Scientist: The target is a conserved cytoplasmic protein from Staphylococcaceae.
Target sequence: MNNEELESRLLLIKQSIDVLQEELAPNLKTKDLVLLRYGYNVDEIKQLNNYLFRLTTENKKITKSEIKSKLCEIRNLPEIPMGQVNDVLEGYRLTC
Starting nanobody, numbered sequentially along the chain: EVQLVESGGGLVQAGGSLRLSCVASGIWFLFLFAAWYRQPPGNERDWVATIRRRRRHYADSVKGRFTVSRDNAKNTLYLQMNSLEPEDTATYYCWDDFLTIWGQGTLVTVSS

Modelled complex:
């Protein structure tokens, strides 16, 4: 199986999970479901995990605006909708 | 490389209509969790409409005038804009939760 065929099968699996989640449990926001929904890759997950682990270890209180800025940095984007920020916090069971 | 490409913007008189399109190039893709945003000149991006599989949601300022939809056969996200007002003047962007990218946008100018 070549890389193109594998990627196509993985995309179909991801989209099927999205449909099932929306139809059966639209409020379920576990870590892996959130990371899948927003298309996080391995390097982004590593950076996100390191960042969030450091925050909890340091008992640092931060704002959603600061988390949004860090996510934009990790994902190399000028802007990320706040819905993604909220879902990441819920998936990692964090509060501001 | 995967890109979101918005089109269909232009100059229109108040009361007119436009239909914006967004396609994902470089990949076969369904817009399952997608949205339209707009950025008025000199302002931040504001949410306009969201489609979540079959559910649609709208900002209060556009309810009844705008409709978001998806054509799976064409892999295209649409925004139908009716009864346009000068306050709708903005650059319009599409967004997809999974692709997590912005296109360059399409400019809509509504003259009085």
């Amino acid at each position: 199986m070549n890389n193109e065929e594998l990627e196509s099968r993985l995309l179909l699996i991801k989209q099927s999970i999205d449909v099932l989640q929306e139809e059966l449990a639209p409020n379920l926001k576990t870590k892996d479901l959130v990371l899948l929904r927003y298309g996080y890759n391995v390097d982004e997950i590593k950076q996100l995990n390191n960042y969030l682990f450091r925050l909890t270890t340091e008992n640092k209180k931060i704002t959603k605006s600061e988390i949004k800025s860090k996510l934009c940095e990790i994902r190399n984007l000028p802007e990320i909708p706040m819905g993604q920020v909220n879902d990441v916090l819920e998936g990692y069971r964090l509060t501001c | 490389e995967v890109q979101l490409v918005e089109s269909g913007g232009g100059l229109v008189q108040a009361g007119g209509s436009l239909r914006l399109s967004c396609v994902a190039s470089g990949i076969w893709f369904l817009f399952l969790f997608a949205a339209w945003y707009r950025q008025p000149p000199g302002n931040e991006r504001d949410w306009v409409a969201t489609i979540r599989r079959r559910r649609r949601h709208y900002a209060d300022s556009v309810k009844g005038r705008f409709t978001v939809s998806r054509d799976n056969a064409k892999n295209t996200l649409y925004l139908q804009m009716n009864s346009l007002e000068p306050e709708d003047t903005a650059t319009y962007y599409c967004w997809d939760d999974f692709l997590t990218i912005w296109g360059q946008g399409t400019l809509v100018t509504v003259s009085s």
Both the structures and the binding outcomes here are computed from models of the two proteins together; none of it is measured.

Scientist: Take F33S, in CDR1. If this edit were made, would binding to the target suffer?

Colleague: Yes, predicted binding would suffer badly. F33 lies against D18, E22 and R37 of the target. With S33, the model no longer places the residue reliably. Serine is small and polar, so it probably can't replace the surface the aromatic ring covers. The starting design stays the best design so far.

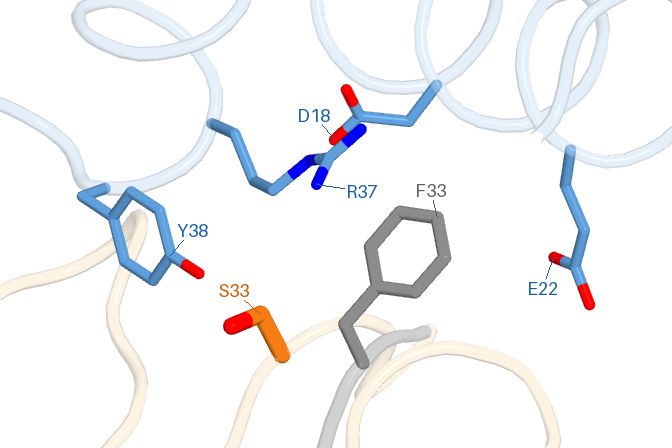
Close-up of F33S, with the old side chain in gray, the new one in orange and target residues D18, E22, R37 and Y38 in blue. Each close-up shows one of several predicted models, with close polar atoms joined by dashes; the text goes by what most predictions agree on, which may be fewer bonds.

Scientist: Next door in CDR1 is L32. Comment on whether L32V favours or disfavours binding to the target.

Colleague: It disfavours binding, by a large predicted margin. L32 rests on the target's Q15, and V32 has no reliably modelled position. Valine is a little smaller but just as greasy, so the contacts don't really explain so large a drop. The edit is dropped.

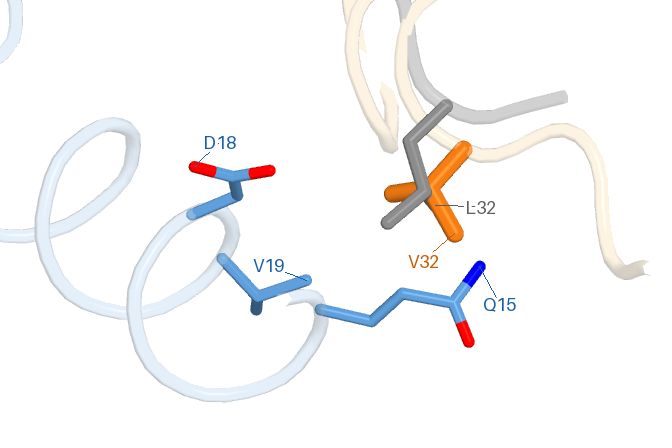
Close-up of L32V, with target residues Q15, D18 and V19.

Scientist: Now CDR2. Classify the R53Y variant as affinity-enhancing, affinity-reducing, or neutral toward the target.

Colleague: Affinity-enhancing, as a prediction. R53 touches the target's V19 and E23 and forms a salt bridge with E23. Y53 keeps both contacts but gives up the salt bridge. Perhaps an aromatic side chain suits greasy V19 better than a charged one does. Elsewhere, the binder's F98 gains contact with L11, while D97 loses its salt bridge with R37. R53Y is carried forward, and every later mutant has it unless position 53 itself is edited.

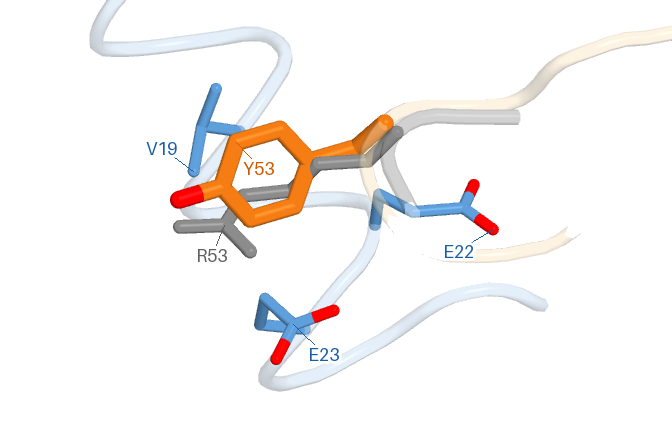
Close-up of R53Y, with target residues V19, E22 and E23.

Scientist: D97 is in CDR3. In the computational model, does D97N tighten or loosen the complex with the target?

Colleague: It loosens the complex. In the best design so far, D97 lies against the target's R37 and Y38. N97 keeps only the Y38 contact. Asparagine is close to aspartate in size but has no charge, so the likely loss is the attraction to positive R37. D97 stays.

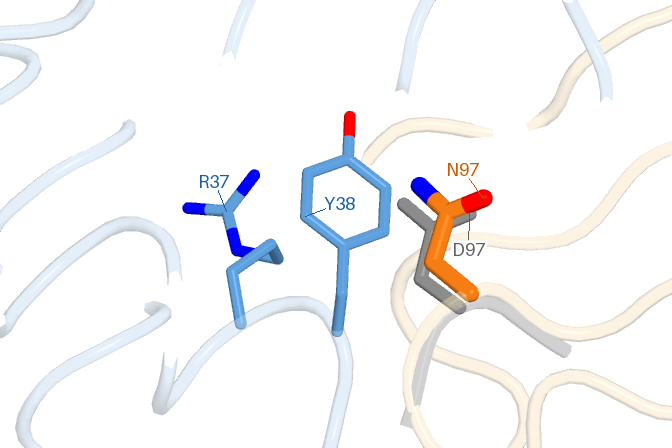
Close-up of D97N, with target residues R37 and Y38.

Scientist: Back in CDR2, what's R54D likely to do to binding?

Colleague: Likely diminish it, according to the prediction. R54 forms a salt bridge with the target's E23, and D54 puts a negative charge near that same negative residue. Repulsion in place of attraction is the plausible reason. The binder's L30 gains a backbone H-bond to Q15, but R55 loses its H-bond to the backbone of E22. R54 stays.

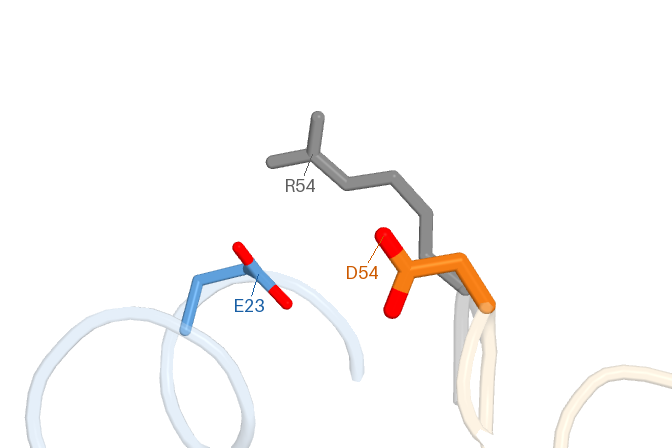
Close-up of R54D, with target residue E23.

Scientist: Summarise the binding consequence of the D97Q variant for the target.

Colleague: Much reduced binding, as predicted. Q97 still touches the target's R37 and Y38, so those contacts alone don't account for the size of the fall. Glutamine does lack aspartate's negative charge, which fits a need for charge beside R37. Around it, F33 gains V19 and R45 gains E79, while F98 loses G39 and T100 loses its contact with R75's side chain. The edit is dropped.

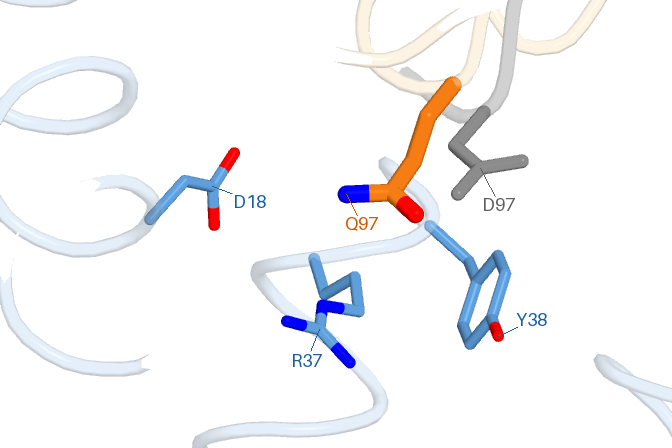
Close-up of D97Q, with target residues D18, R37 and Y38.

Scientist: Position 53 is now tyrosine. If Y53I were made, would binding to the target suffer?

Colleague: No, it would hold steady in the prediction. Y53 lies against the target's V19 and E23; I53 keeps V19 and touches E22 instead of E23. F98 loses its contact with L11. Isoleucine is also uncharged and greasy, which may be enough beside V19. With no gain, Y53 stays.

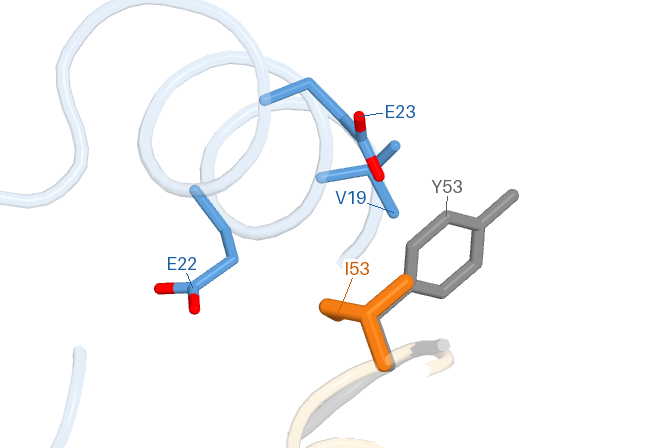
Close-up of Y53I, with target residues V19, E22 and E23.

Scientist: Comment on whether L30I, in CDR1, favours or disfavours binding to the target.

Colleague: It does neither, by prediction. L30 only grazes the target's Q15 in the best design so far, whereas I30 makes a backbone H-bond to it. The two side chains are alike in size and greasiness, so a small effect is unsurprising. L30 stays.

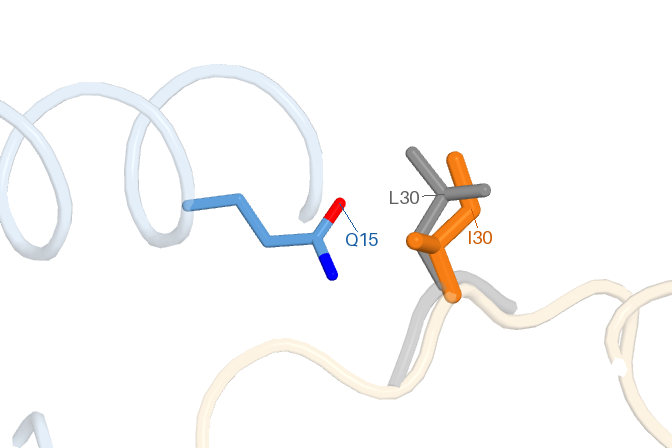
Close-up of L30I, with target residue Q15.

Scientist: Classify the Y53D variant as affinity-enhancing, affinity-reducing, or neutral toward the target.

Colleague: Affinity-reducing, and strongly so in the prediction. D53 still touches the target's V19, but its negative charge now sits near E23, also negative. Charge repulsion is the likely problem, since uncharged isoleucine is tolerated here. Y53 stays.

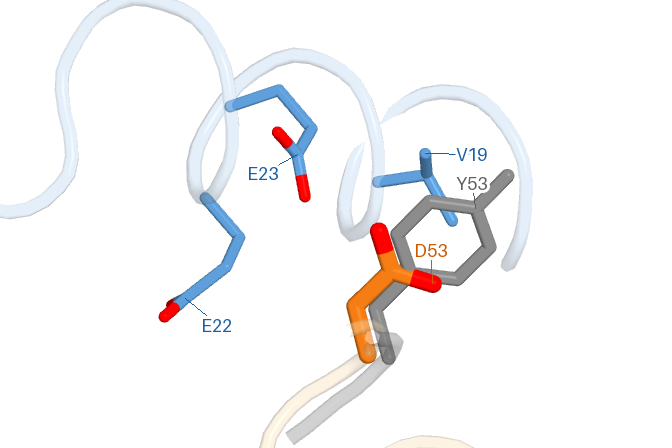
Close-up of Y53D, with target residues V19, E22 and E23.

Scientist: In the computational model, does R52N, also in CDR2, tighten or loosen the complex with the target?

Colleague: It loosens the complex. R52 lies against the target's E22 and forms a salt bridge with it, despite having positive R37 nearby. N52 keeps the contact but, being uncharged, not the salt bridge. D97 regains its salt bridge with R37, yet the mutant still ranks worse, so the lost attraction to E22 probably matters more. R52 stays.

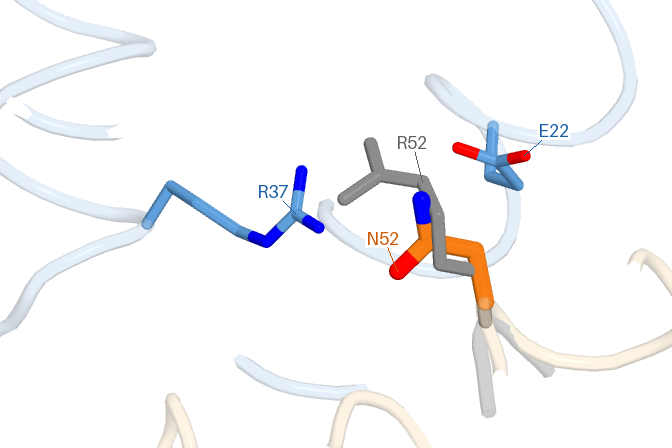
Close-up of R52N, with target residues E22 and R37.

Scientist: What's R54P likely to do to binding?

Colleague: Likely diminish it severely, the model predicts. R54's salt bridge with the target's E23 goes, and P54 has no dependable position in the model. Proline has no charge to offer E23, and its rigid ring may also disturb the loop. R54 stays.

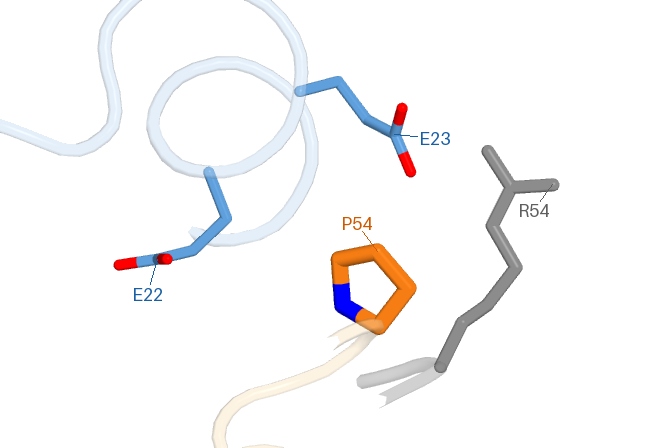
Close-up of R54P, with target residues E22 and E23.

Scientist: Here two edits come together, R55E in CDR2 and D97N in CDR3. Summarise the binding consequence of the R55E, D97N variant for the target.

Colleague: Greatly reduced binding, as predicted. R55 forms a salt bridge with the target's E22 and an H-bond to its backbone; D97 touches R37 and Y38. Neither new residue is placed reliably. Glutamate would bring negative charge towards negative E22, a plausible fault. D97N alone is already predicted to be worse, but R55E isn't tested alone, so its share is unknown. Both edits are dropped.

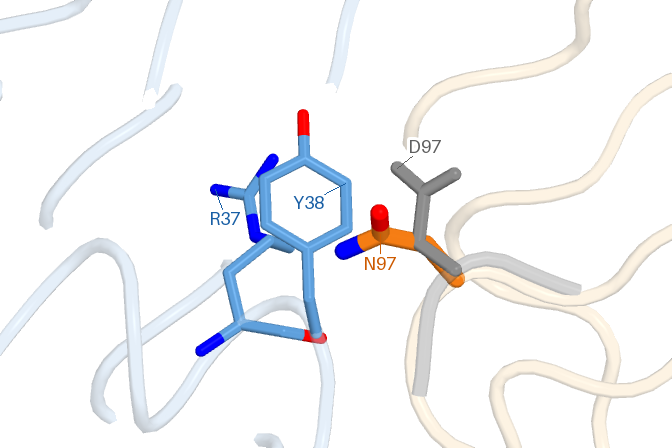
Close-up of D97N from the double mutant, laid onto the earlier design's pose, with target residues R37 and Y38.

Scientist: If R54F were made, would binding to the target suffer?

Colleague: Yes, predicted binding would suffer. R54's salt bridge with the target's E23 disappears, and F54 finds no lasting contact of its own. R55 also loses its H-bond to the backbone of E22. Phenylalanine has bulk but no charge, and here charge seems to be what counts. R54 stays.

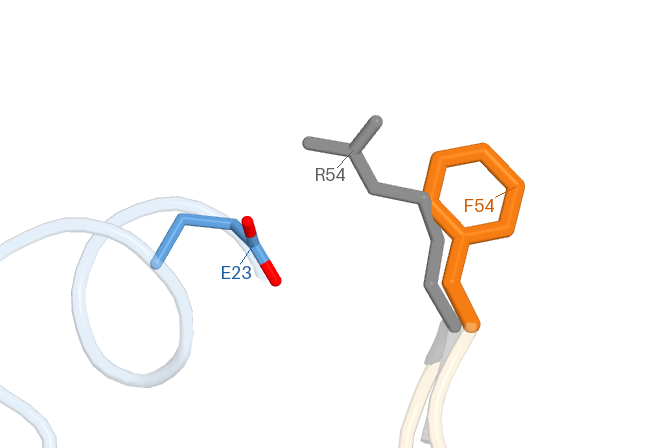
Close-up of R54F, with target residue E23.

Scientist: Comment on whether Y53F favours or disfavours binding to the target.

Colleague: It does neither, in the prediction. F53 touches the target's V19 and E23 just as Y53 does. The two differ only by a hydroxyl group, which therefore seems to add little here. Y53 stays.

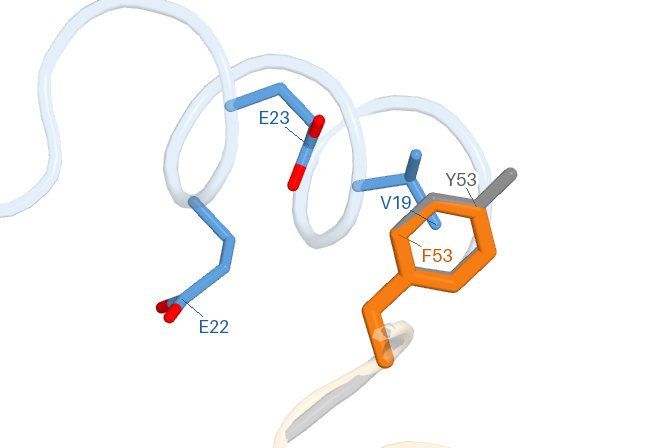
Close-up of Y53F, with target residues V19, E22 and E23.

Scientist: Classify the L30Y variant as affinity-enhancing, affinity-reducing, or neutral toward the target.

Colleague: Neutral, as predicted. L30 grazes the target's Q15, and so does Y30. The larger aromatic side chain finds no additional contact, which fits the flat result. L30 stays.

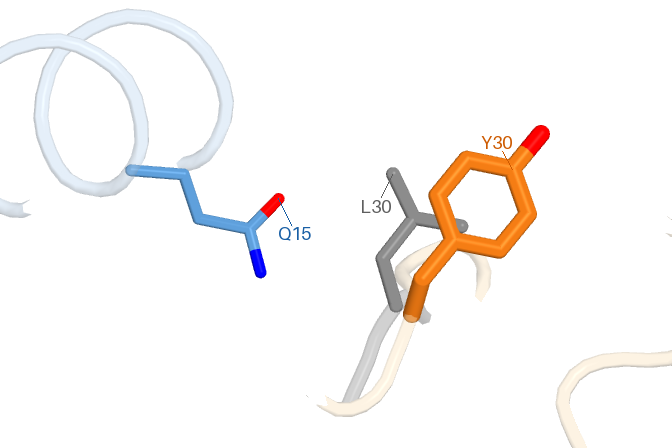
Close-up of L30Y, with target residue Q15.

Scientist: Another pair, both in CDR1: L32T and F33Y. In the computational model, does L32T with F33Y tighten or loosen the complex with the target?

Colleague: It tightens the complex. L32 touches the target's Q15, while T32 touches D18. Y33 keeps F33's contacts with D18, E22 and R37 and adds an H-bond to E22. Tyrosine keeps the aromatic ring and adds a polar group, which may suit this charged patch. Nearby, L30 settles on Q15, R52 gains an H-bond to the backbone of P26, and Y53 reaches E22. The edits aren't separated, so neither can claim the gain. Both are carried forward.

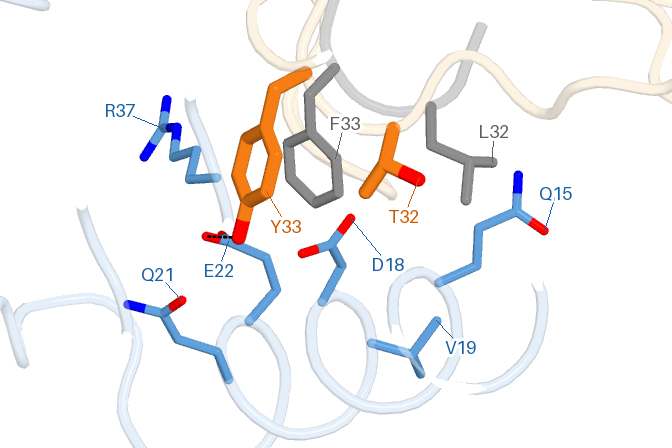
Close-up of L32T and F33Y, with target residues Q15, D18, V19, Q21, E22 and R37.

Scientist: On that new background, what's D97Y likely to do to binding?

Colleague: Likely diminish it, by a wide predicted margin. D97 now has a salt bridge with the target's R37 and lies against Y38. Y97 isn't placed reliably. Tyrosine is bulkier and lacks the negative charge that pairs with R37, so either could be at fault. D97 stays.

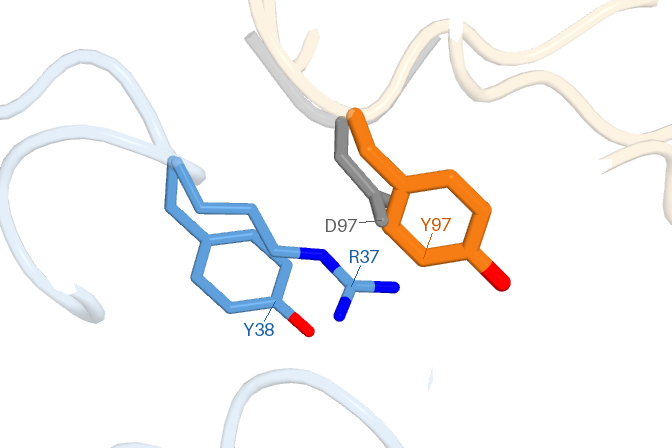
Close-up of D97Y, laid onto the earlier design's pose, with target residues R37 and Y38.

Scientist: Which design is best overall, then?

Colleague: The one carrying R53Y, L32T and F33Y. It is predicted to bind far better than the start, though the model is only moderately confident of its interface.
Final nanobody: EVQLVESGGGLVQAGGSLRLSCVASGIWFLFTYAAWYRQPPGNERDWVATIRYRRRHYADSVKGRFTVSRDNAKNTLYLQMNSLEPEDTATYYCWDDFLTIWGQGTLVTVSS

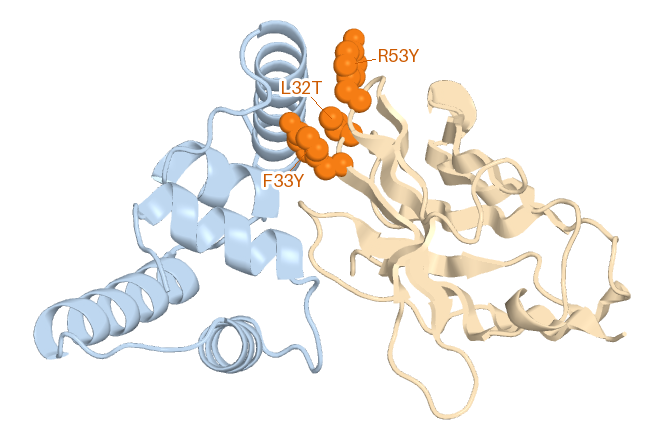
The whole final complex, with the target in pale blue, the binder in pale orange and the side chains that differ from the start as orange spheres.

Scientist: So what does this target want from a binder?

Colleague: Mostly, charges that match. The target's E22 and E23 face CDR2, and the predictions favor keeping arginine at 52 and 54. Asparagine at 52 ranks worse, as do aspartate, phenylalanine and proline at 54. R55 also pairs with E22, but its only test is tangled up with D97N, so its importance is likely rather than shown.

Scientist: And position 53, in the same loop?

Colleague: There the predictions favor an uncharged side chain with some bulk, against V19. Tyrosine, phenylalanine and isoleucine rank about equally; arginine ranks lower and aspartate far lower.

Scientist: What about CDR3?

Colleague: Keep D97 opposite the target's R37. Asparagine, glutamine and tyrosine all rank worse, and none carries its negative charge. F98, against L11, K14, L36 and G39, and W95, against L77 and P81, also form part of the modelled interface, but no edit tests them.

Scientist: And CDR1?

Colleague: Position 33 favors an aromatic residue near D18, E22 and R37: serine fares far worse, while tyrosine appears in the best design. Threonine at 32 arrives with that tyrosine, so its own value is unknown; valine there, tried beside F33, does badly. Position 30 is forgiving, with leucine, isoleucine and tyrosine ranking about the same. Above all, avoid putting negative charge next to E22 and E23, or removing it beside R37.